Mutations in a nanobody designed against a Planococcus NTF2 family protein

Target, a nuclear transport factor 2 family protein from a Planococcus species: MAIMKTRDFFEQVNQAFLDNDTSFIKENVTEDVVWTMAGEGVIRGKTAFVEFMEKMGMGDDRDGTLTIDNIITEGPQTAVIGKMTGTMEGTMKTYLYCDIYLLDEQQNGKIKELTSFVTEMKE

Starting nanobody: QVQLQESGGGLVQAGGSLRLSCAASGNISGIKTMGWYRQAPGKEREFVAAINDDGDTIYADSVKGRFTISRDNAKNTVYLQMNSLKPEDTAVYYCASPFGGYWGQGTQVTVSS

The predicted pose of the binder on its target:
């Protein structure tokens, strides 16, 4: 049976980002994970990935939300689509996001690639 | 709007050093994280280093131990000290506010063997 991840798994990933909770991420990404932030750049390796999330993320903003509107899976890839809100630059903002996960079947479905698309919803 | 202006790029021999500066101006309140990215010809733009408003830093594995990011909040300036430069560090270096959408125009760094 192929390794499958459920909606609950992706909600746990989102909650870990929102809470700045690195323990779940460390257990579920490969050592050579690649995080592509579309339009910005690429972060390579588990250490840099986790440190960026921990030190440069918005996990301490208790006003923030990160919701899932849809999940689309084809083979080892899953696109998680939703909305993110938070206070940015002193203003509450809403973003549309699409996070595309590539899972490594040889490593029990750990995340080996994450590609993030984020765009601001303008008034 | 926010403007980011890089300076300090140039040509240097392998083993040499350069210091890049990124001056921020405009409505910069609320920008908490500043960083450096680089893009070599034919490659994806990659993360180099970042610093937040608490002074925490992170580095890409390829530059750790050789590059140092720092911040002077009084001058609204972020610096990237690049030591022990290698030809593979050749790239256009961009100052950016990750997640904030602001980017500088880039400064060329060329490391000759």
């Amino acid at each position: 049976m192929a390794i499958m991840k459920t909606r609950d798994f992706f909600e746990q990933v989102n909650q870990a980002f929102l809470d700045n909770d690195t323990s779940f991420i460390k257990e579920n990404v490969t050592e050579d994970v690649v995080w592509t932030m579309a339009g910005e750049g690429v972060i390579r390796g588990k250490t840099a990935f986790v440190e960026f999330m921990e030190k440069m993320g918005m996990g301490d903003d208790r006003d923030g939300t990160l919701t899932i509107d849809n999940i689309i899976t084809e083979g080892p890839q899953t696109a998680v689509i939703g909305k993110m809100t938070g206070t940015m630059e002193g203003t509450m903002k809403t973003y549309l996001y699409c996070d595309i996960y590539l899972l490594d079947e040889q490593q029990n479905g750990k995340i080996k690639e994450l590609t993030s698309f984020v765009t601001e919803m303008k008034e | 709007q926010v403007q980011l202006q890089e300076s300090g790029g140039g040509l240097v021999q392998a083993g040499g050093s350069l210091r890049l500066s990124c001056a921020a101006s405009g409505n910069i309140s609320g920008i908490k994280t500043m960083g450096w990215y680089r893009q070599a010809p034919g490659k994806e733009r990659e993360f180099v280093a970042a610093i937040n408003d608490d002074g925490d830093t992170i580095y890409a594995d390829s530059v750790k131990g050789r590059f140092t990011i720092s911040r002077d909040n009084a001058k609204n300036t972020v610096y990237l000290q690049m030591n022990s430069l290698k030809p593979e560090d050749t790239a256009v270096y961009y100052c950016a506010s990750p997640f904030g959408g602001y980017w500088g125009q880039g400064t060329q760094v060329t490391v000759s063997s």

The site on the target combined a strand segment (Met37 and Glu40 to Arg44), a helix (including Ala48, Glu51, Phe52 and Lys55) and loop residues such as Met56, Met58 and Glu89. In the starting design, the binder's framework Arg45 and Phe47 made backbone hydrogen bonds with the target's Val42, CDR2 lay against the helix and Met56, and CDR3 reached Met37, Glu40 and Phe52. Both chains are numbered sequentially, without an antibody numbering scheme.

All structures here were modeled, so every effect on binding is a prediction and not a measurement. Each trial mutated the template, meaning the best design up to that point.

Trial 1 made A50F in CDR2, with no appreciable predicted effect on binding. Ala50 had rested against the target's Met56. The phenyl ring kept that contact and reached the target's Phe52, but the binder's Phe47 lost its own contact with Phe52. One aromatic contact seems to have been traded for another, and the template kept Ala50.

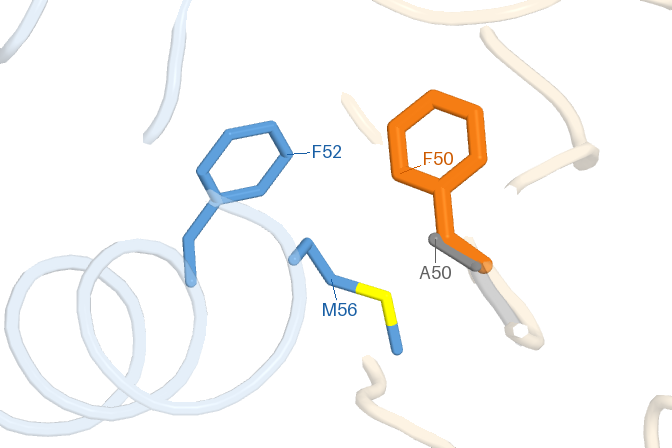
A50F beside the target's Phe52 and Met56, with the old side chain in gray, the new one in orange and target residues in blue. Here and below, any dashes link polar atoms that lie close in one sampled model; only those that persist from model to model count as bonds in the text.

For the G30R variant of trial 2, the interface was predicted to bind worse. Gly30, in CDR1, had only grazed the target's Glu89, whereas arginine lay against it and formed a salt bridge. The new contact does not account for the loss. An exposed ion pair is often worth little, and the loop may have needed glycine's backbone freedom. Gly30 stayed.

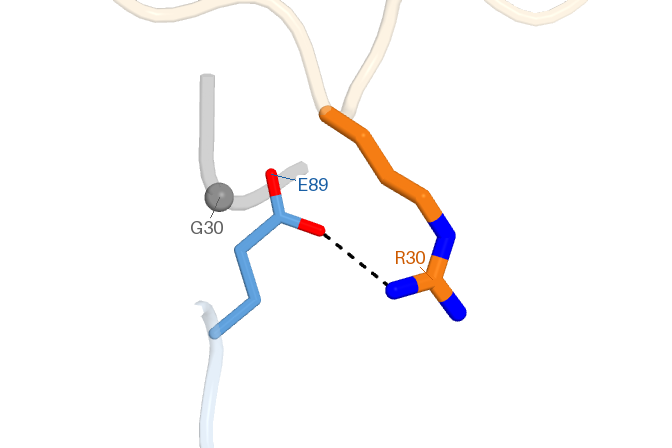
G30R and the target's Glu89.

In trial 3, the binder bearing I51F was predicted to stick to the target better than the template. Both residues at this CDR2 position made only marginal contact with the target's Met56. The differences lay nearby: the binder's Asn52 moved its packing from Met56 to Lys55, Phe99 picked up Met56, and Ile58 lost Phe52. The benefit was therefore probably indirect, perhaps through how CDR2 was seated. I51F entered the template.

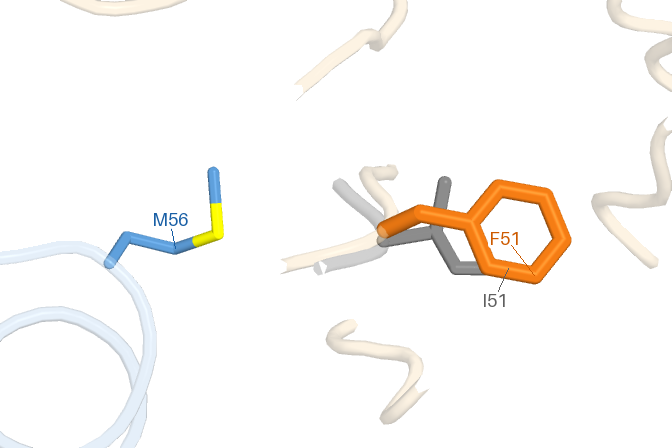
I51F near the target's Met56.

Carrying I58V, the binder of trial 4 was expected to be stronger than the template. Ile58, in CDR2, had touched the target's Glu51, Lys55 and Met56. Valine, though smaller, kept these and regained Phe52. The binder's Asn52 returned from Lys55 to Met56, and the Thr57 backbone gained a hydrogen bond to Lys55. Removing a methyl group while keeping a hydrophobic, beta-branched side chain may have let CDR2 settle closer to the helix. The template now held I51F/I58V.

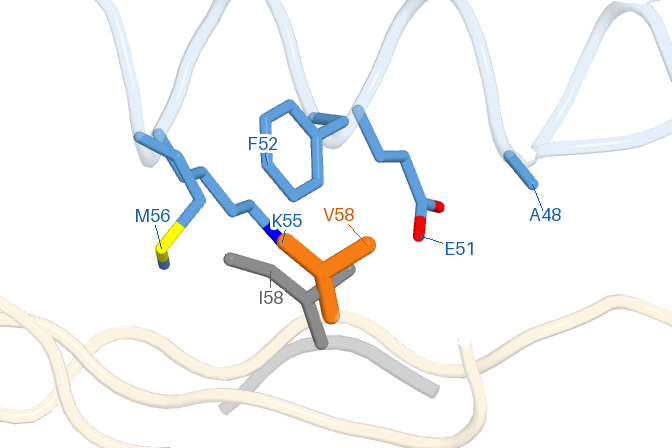
I58V with the target's Ala48, Glu51, Phe52, Lys55 and Met56.

Trial 5 examined F51Y/V58L, and the result was a large predicted loss relative to the template. The complex could not be modeled with confidence, so there were no new contacts to interpret. Tyrosine added a hydroxyl at a position with little target contact, while leucine reshaped a side chain fitted against the helix. This trial alone could not separate the two, and neither was kept.

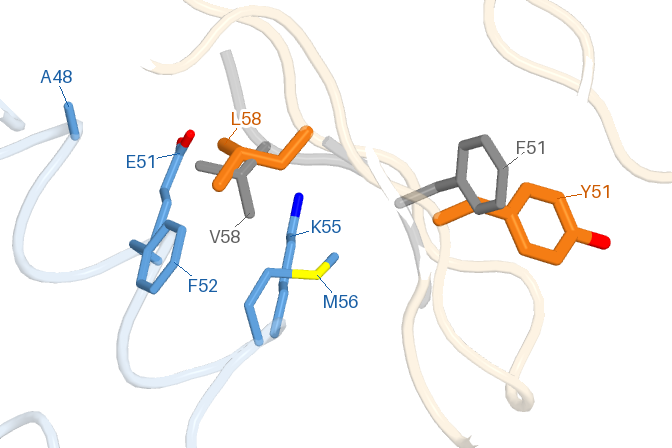
V58L and F51Y with the target's Ala48, Glu51, Phe52, Lys55 and Met56.

Trial 6 made V58L alone, which was computed to be strongly unfavorable. Again no reliable binding arrangement emerged, so this mutation was enough to explain the previous loss, and the effect of F51Y remained unknown. Leucine is the same size as the original isoleucine but branches one carbon farther from the backbone. The space against the target's Glu51, Phe52, Lys55 and Met56 thus appeared sensitive to shape as well as size. Val58 was retained.

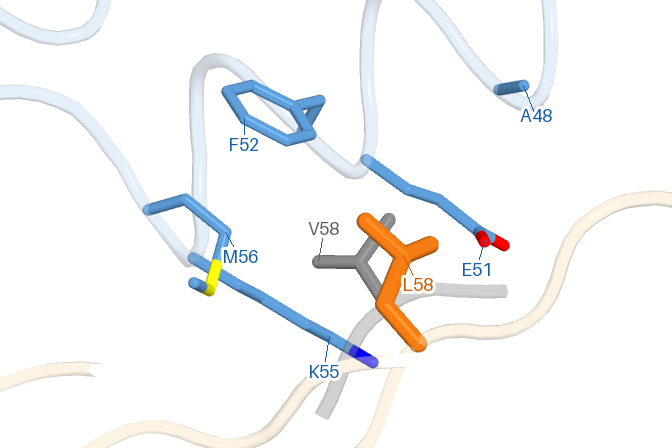
V58L with the target's Ala48, Glu51, Phe52, Lys55 and Met56.

For the D56T/F99I variant of trial 7, the modeled interface bound far worse. In CDR2, Asp56 had lain against the target's Lys55, but threonine only brushed Lys55 and Met56. In CDR3, Phe99 had covered the target's Phe52 and Met56, and isoleucine left both for Met88. The binder's Glu44 also lost a salt bridge to the target's Arg44. Either mutation could have been costly, and both were discarded.

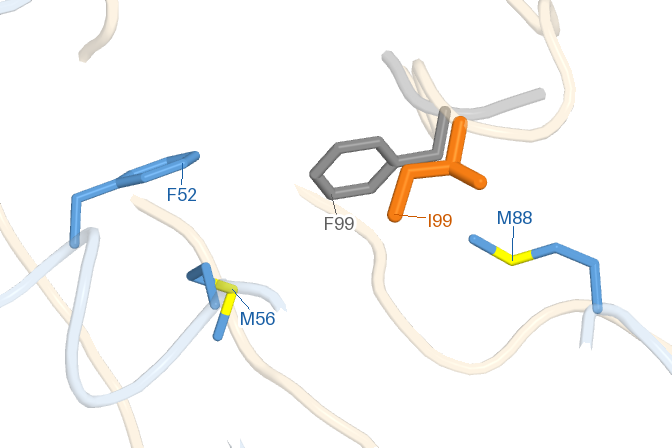
F99I with the target's Phe52, Met56 and Met88.

In trial 8, the binder bearing T33L/Y59R was predicted to hold the target far less well than the template. Thr33, in CDR1, had touched the target's Met56, while Tyr59, in CDR2, had scarcely reached Ala48. The variant could not be placed reliably on the target. Leucine might have fitted poorly beside Met56, or arginine's charge might have been unwelcome, but the loss could not be assigned to either. The template was unchanged.

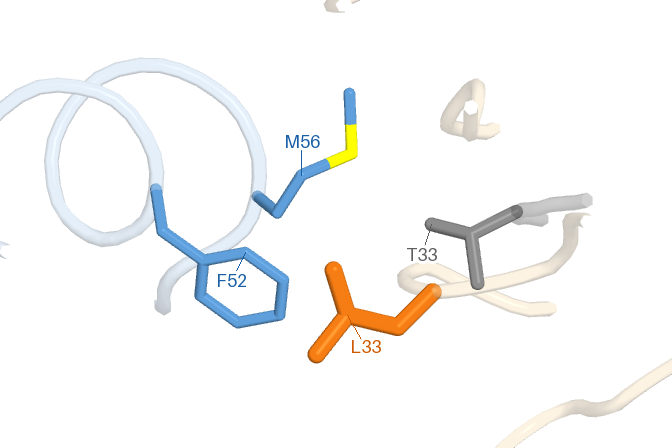
T33L with the target's Phe52 and Met56.

Carrying T33I, the binder of trial 9 was expected to bind about as well as the template. Isoleucine kept threonine's beta branch and its contact with the target's Met56. The binder's Phe99 gained a contact with Met58, while Thr57 lost its backbone hydrogen bond to Lys55. The hydroxyl at position 33 seemed dispensable, but extra hydrocarbon brought no net benefit, and Thr33 stayed.

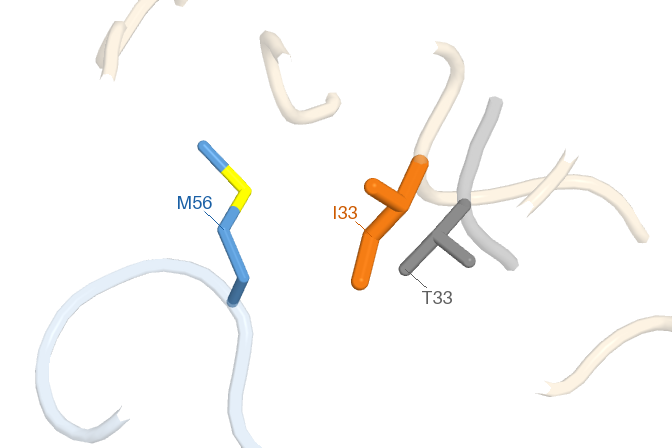
T33I against the target's Met56.

Trial 10 examined N52P in CDR2, and the result was a predicted loss. Asn52 had hydrogen-bonded to the backbone of the target's Lys55 and packed against Met56. Proline made only slight contact with either, although the binder's Pro98 gained a contact with Met56. Proline cannot donate a hydrogen bond and also constrains the backbone, either of which could have loosened this part of the loop. Asn52 was kept.

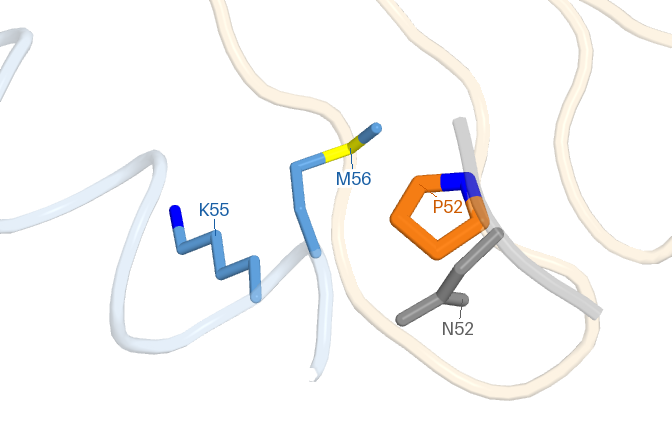
N52P with the target's Lys55 and Met56.

Trial 11 made D56T alone, and the prediction was strongly unfavorable. As in trial 7, close contact with the target's Lys55 gave way to a glancing approach to Lys55 and Met56. Aspartate's negative charge may have suited the neighboring lysine, although no salt bridge was modeled, or aspartate may have supported the CDR2 turn. D56T was sufficient for a large loss, leaving the separate effect of F99I unresolved. Asp56 remained.

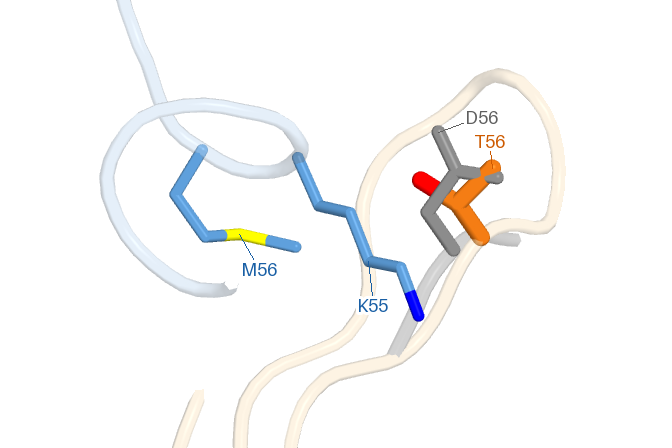
D56T with the target's Lys55 and Met56.

For the Y59N variant of trial 12, the interface was predicted to bind much as before. Tyrosine and asparagine both lay at the fringe of the site, hardly touching the target's Ala48. The aromatic ring apparently contributed little, though this did not establish whether the arginine of trial 8 would be tolerated. The template kept Tyr59.

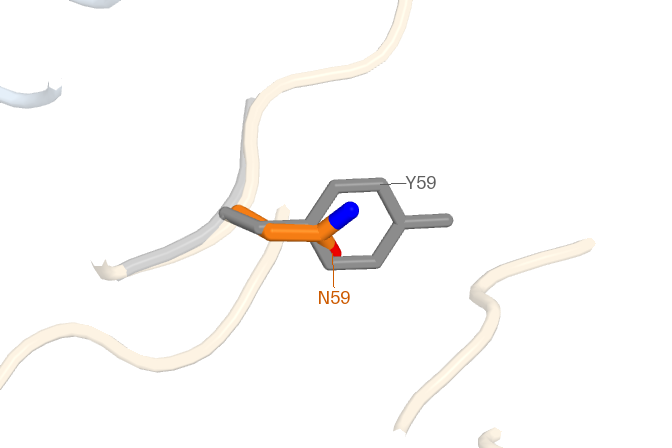
Y59N, with no target residue close enough to be drawn.

In trial 13, the binder bearing T57Q was predicted to stick about as well as the template. The backbone hydrogen bond from this CDR2 position to the target's Lys55 was lost, and glutamine made only faint contact there. As with T33I, losing that bond carried no clear net cost. The mutation was not adopted.

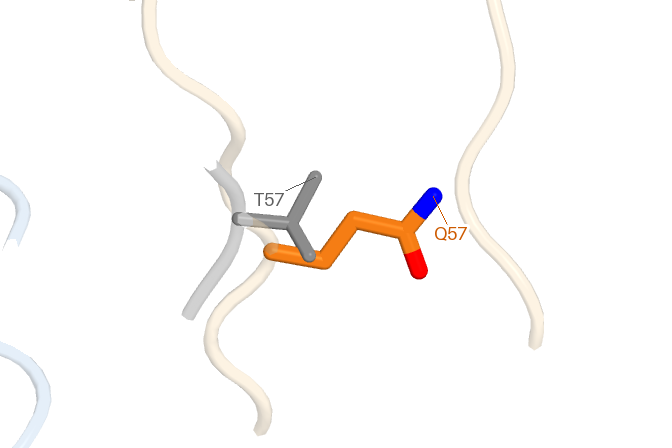
T57Q, with no target residue near enough to show.

Carrying T57S, the binder of trial 14 was also expected to be little different from the template. Serine kept the hydroxyl, yet the backbone bond to the target's Lys55 again faded to a slight contact. With both a longer and a smaller polar residue tolerated, this side chain probably mattered little to the interface. Thr57 stayed.

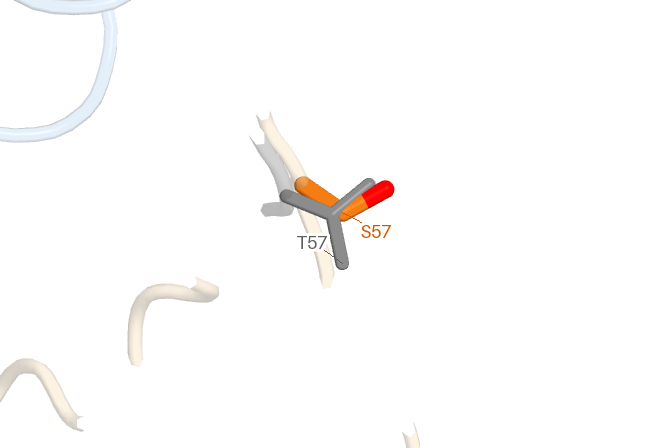
T57S, with no target residue within drawing range.

Trial 15 examined F51L, and the result was approximate parity in predicted binding. Leucine, like phenylalanine, only skimmed the target's Met56. The gain in trial 3 therefore seemed not to require an aromatic ring, and may have come from replacing the beta-branched isoleucine with a differently shaped hydrophobic residue. Phe51 remained in the template.

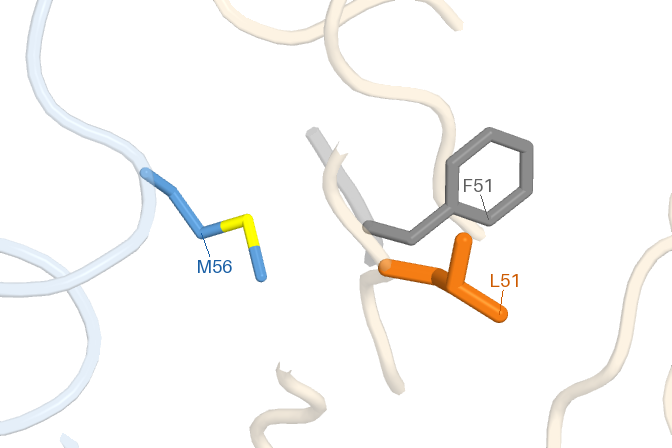
F51L near the target's Met56.

Trial 16 made P98I/F99H in CDR3, which was predicted to be favorable. Pro98 had only grazed the target's Glu40 in the template, whereas isoleucine packed against Phe52. Phe99 had made nonpolar contacts with Phe52 and Met56. Histidine lay against Glu40, Phe52 and Met58, hydrogen-bonded to Glu40 through both its backbone and its side chain, and bonded to the backbone of Met56. Elsewhere, the binder's Glu46 gained a salt bridge with the target's Arg44, while Thr33 lost Met56 and Thr57 lost its bond to Lys55.

A ring that can both pack and hydrogen-bond plausibly suited this mixed polar and hydrophobic patch, with isoleucine helping to cover Phe52. Neither mutation was tried alone, so the gain belonged to the pair, and both entered the template.

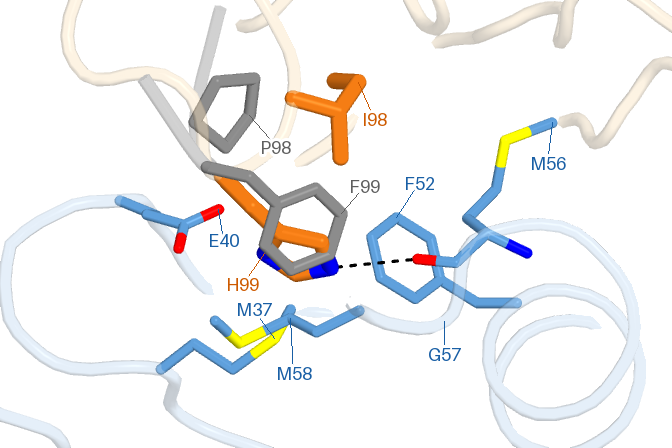
P98I and F99H with the target's Met37, Glu40, Phe52, Met56, Gly57 and Met58.

For the G30S/V58T variant of trial 17, the interface was predicted to bind far worse, and the binder shifted on the target. Ser30 had no consistent target contact. Thr58 touched and hydrogen-bonded to the target's Glu51 but gave up Phe52, Lys55 and Met56. The binder's Glu46 lost its salt bridge to Arg44, and His99 lost Met58. Threonine has nearly valine's shape, so a hydroxyl in a hydrophobic contact is a plausible cause. However, replacing Gly30 had also been unfavorable in trial 2, and the two effects were not separated. Neither mutation was kept.

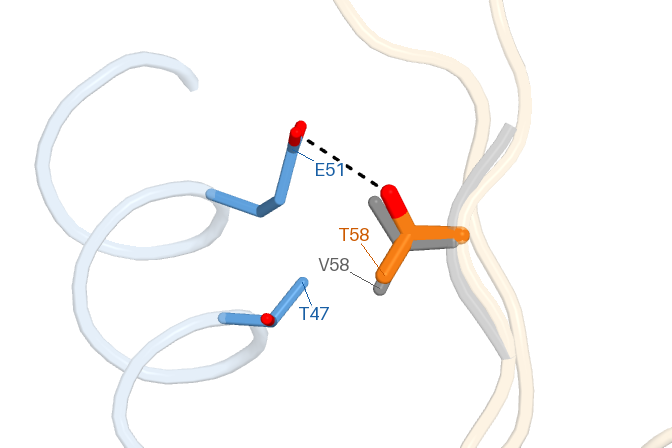
V58T with the target's Thr47 and Glu51, with the old binder superimposed on the new pose.

The best design overall came from trial 16 and carried I51F/I58V/P98I/F99H. It had a confidently modeled interface and was predicted to bind far better than the starting nanobody.

Final nanobody: QVQLQESGGGLVQAGGSLRLSCAASGNISGIKTMGWYRQAPGKEREFVAAFNDDGDTVYADSVKGRFTISRDNAKNTVYLQMNSLKPEDTAVYYCASIHGGYWGQGTQVTVSS

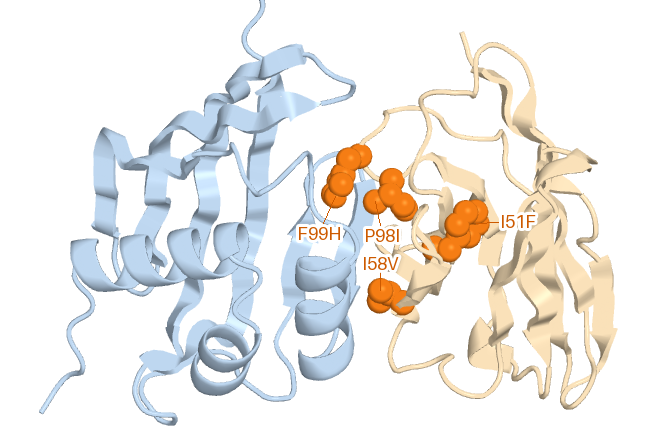
The final complex, with the target in pale blue, the binder in pale orange and side chains that differ from the start as orange spheres.

The predictions favored a binder that paired with the target's strand while covering Phe52 and Met56. In the final model, the binder's Arg45 and Phe47 bonded to the backbone of Val42, and Tyr37 and Trp103 lay against Glu40. The binder's Glu46 and Lys64 formed salt bridges with the target's Arg44 and Glu51, respectively. These framework positions were never mutated, so their importance was inferred from contacts alone.

In CDR2, the predictions favored a small, hydrophobic, beta-branched valine at 58, a hydrogen-bond donor such as asparagine at 52, aspartate at 56 beside the target's Lys55, and phenylalanine or leucine at 51. In CDR3, they favored hydrophobic Ile98 together with His99, a ring able to hydrogen-bond to the target's Glu40 and the Met56 backbone. The individual mutations tried at 33, 50, 57 and 59 made little difference. The predictions argued against leucine at 58, threonine at 56, proline at 52 and arginine at 30, and against the combinations T33L/Y59R and G30S/V58T.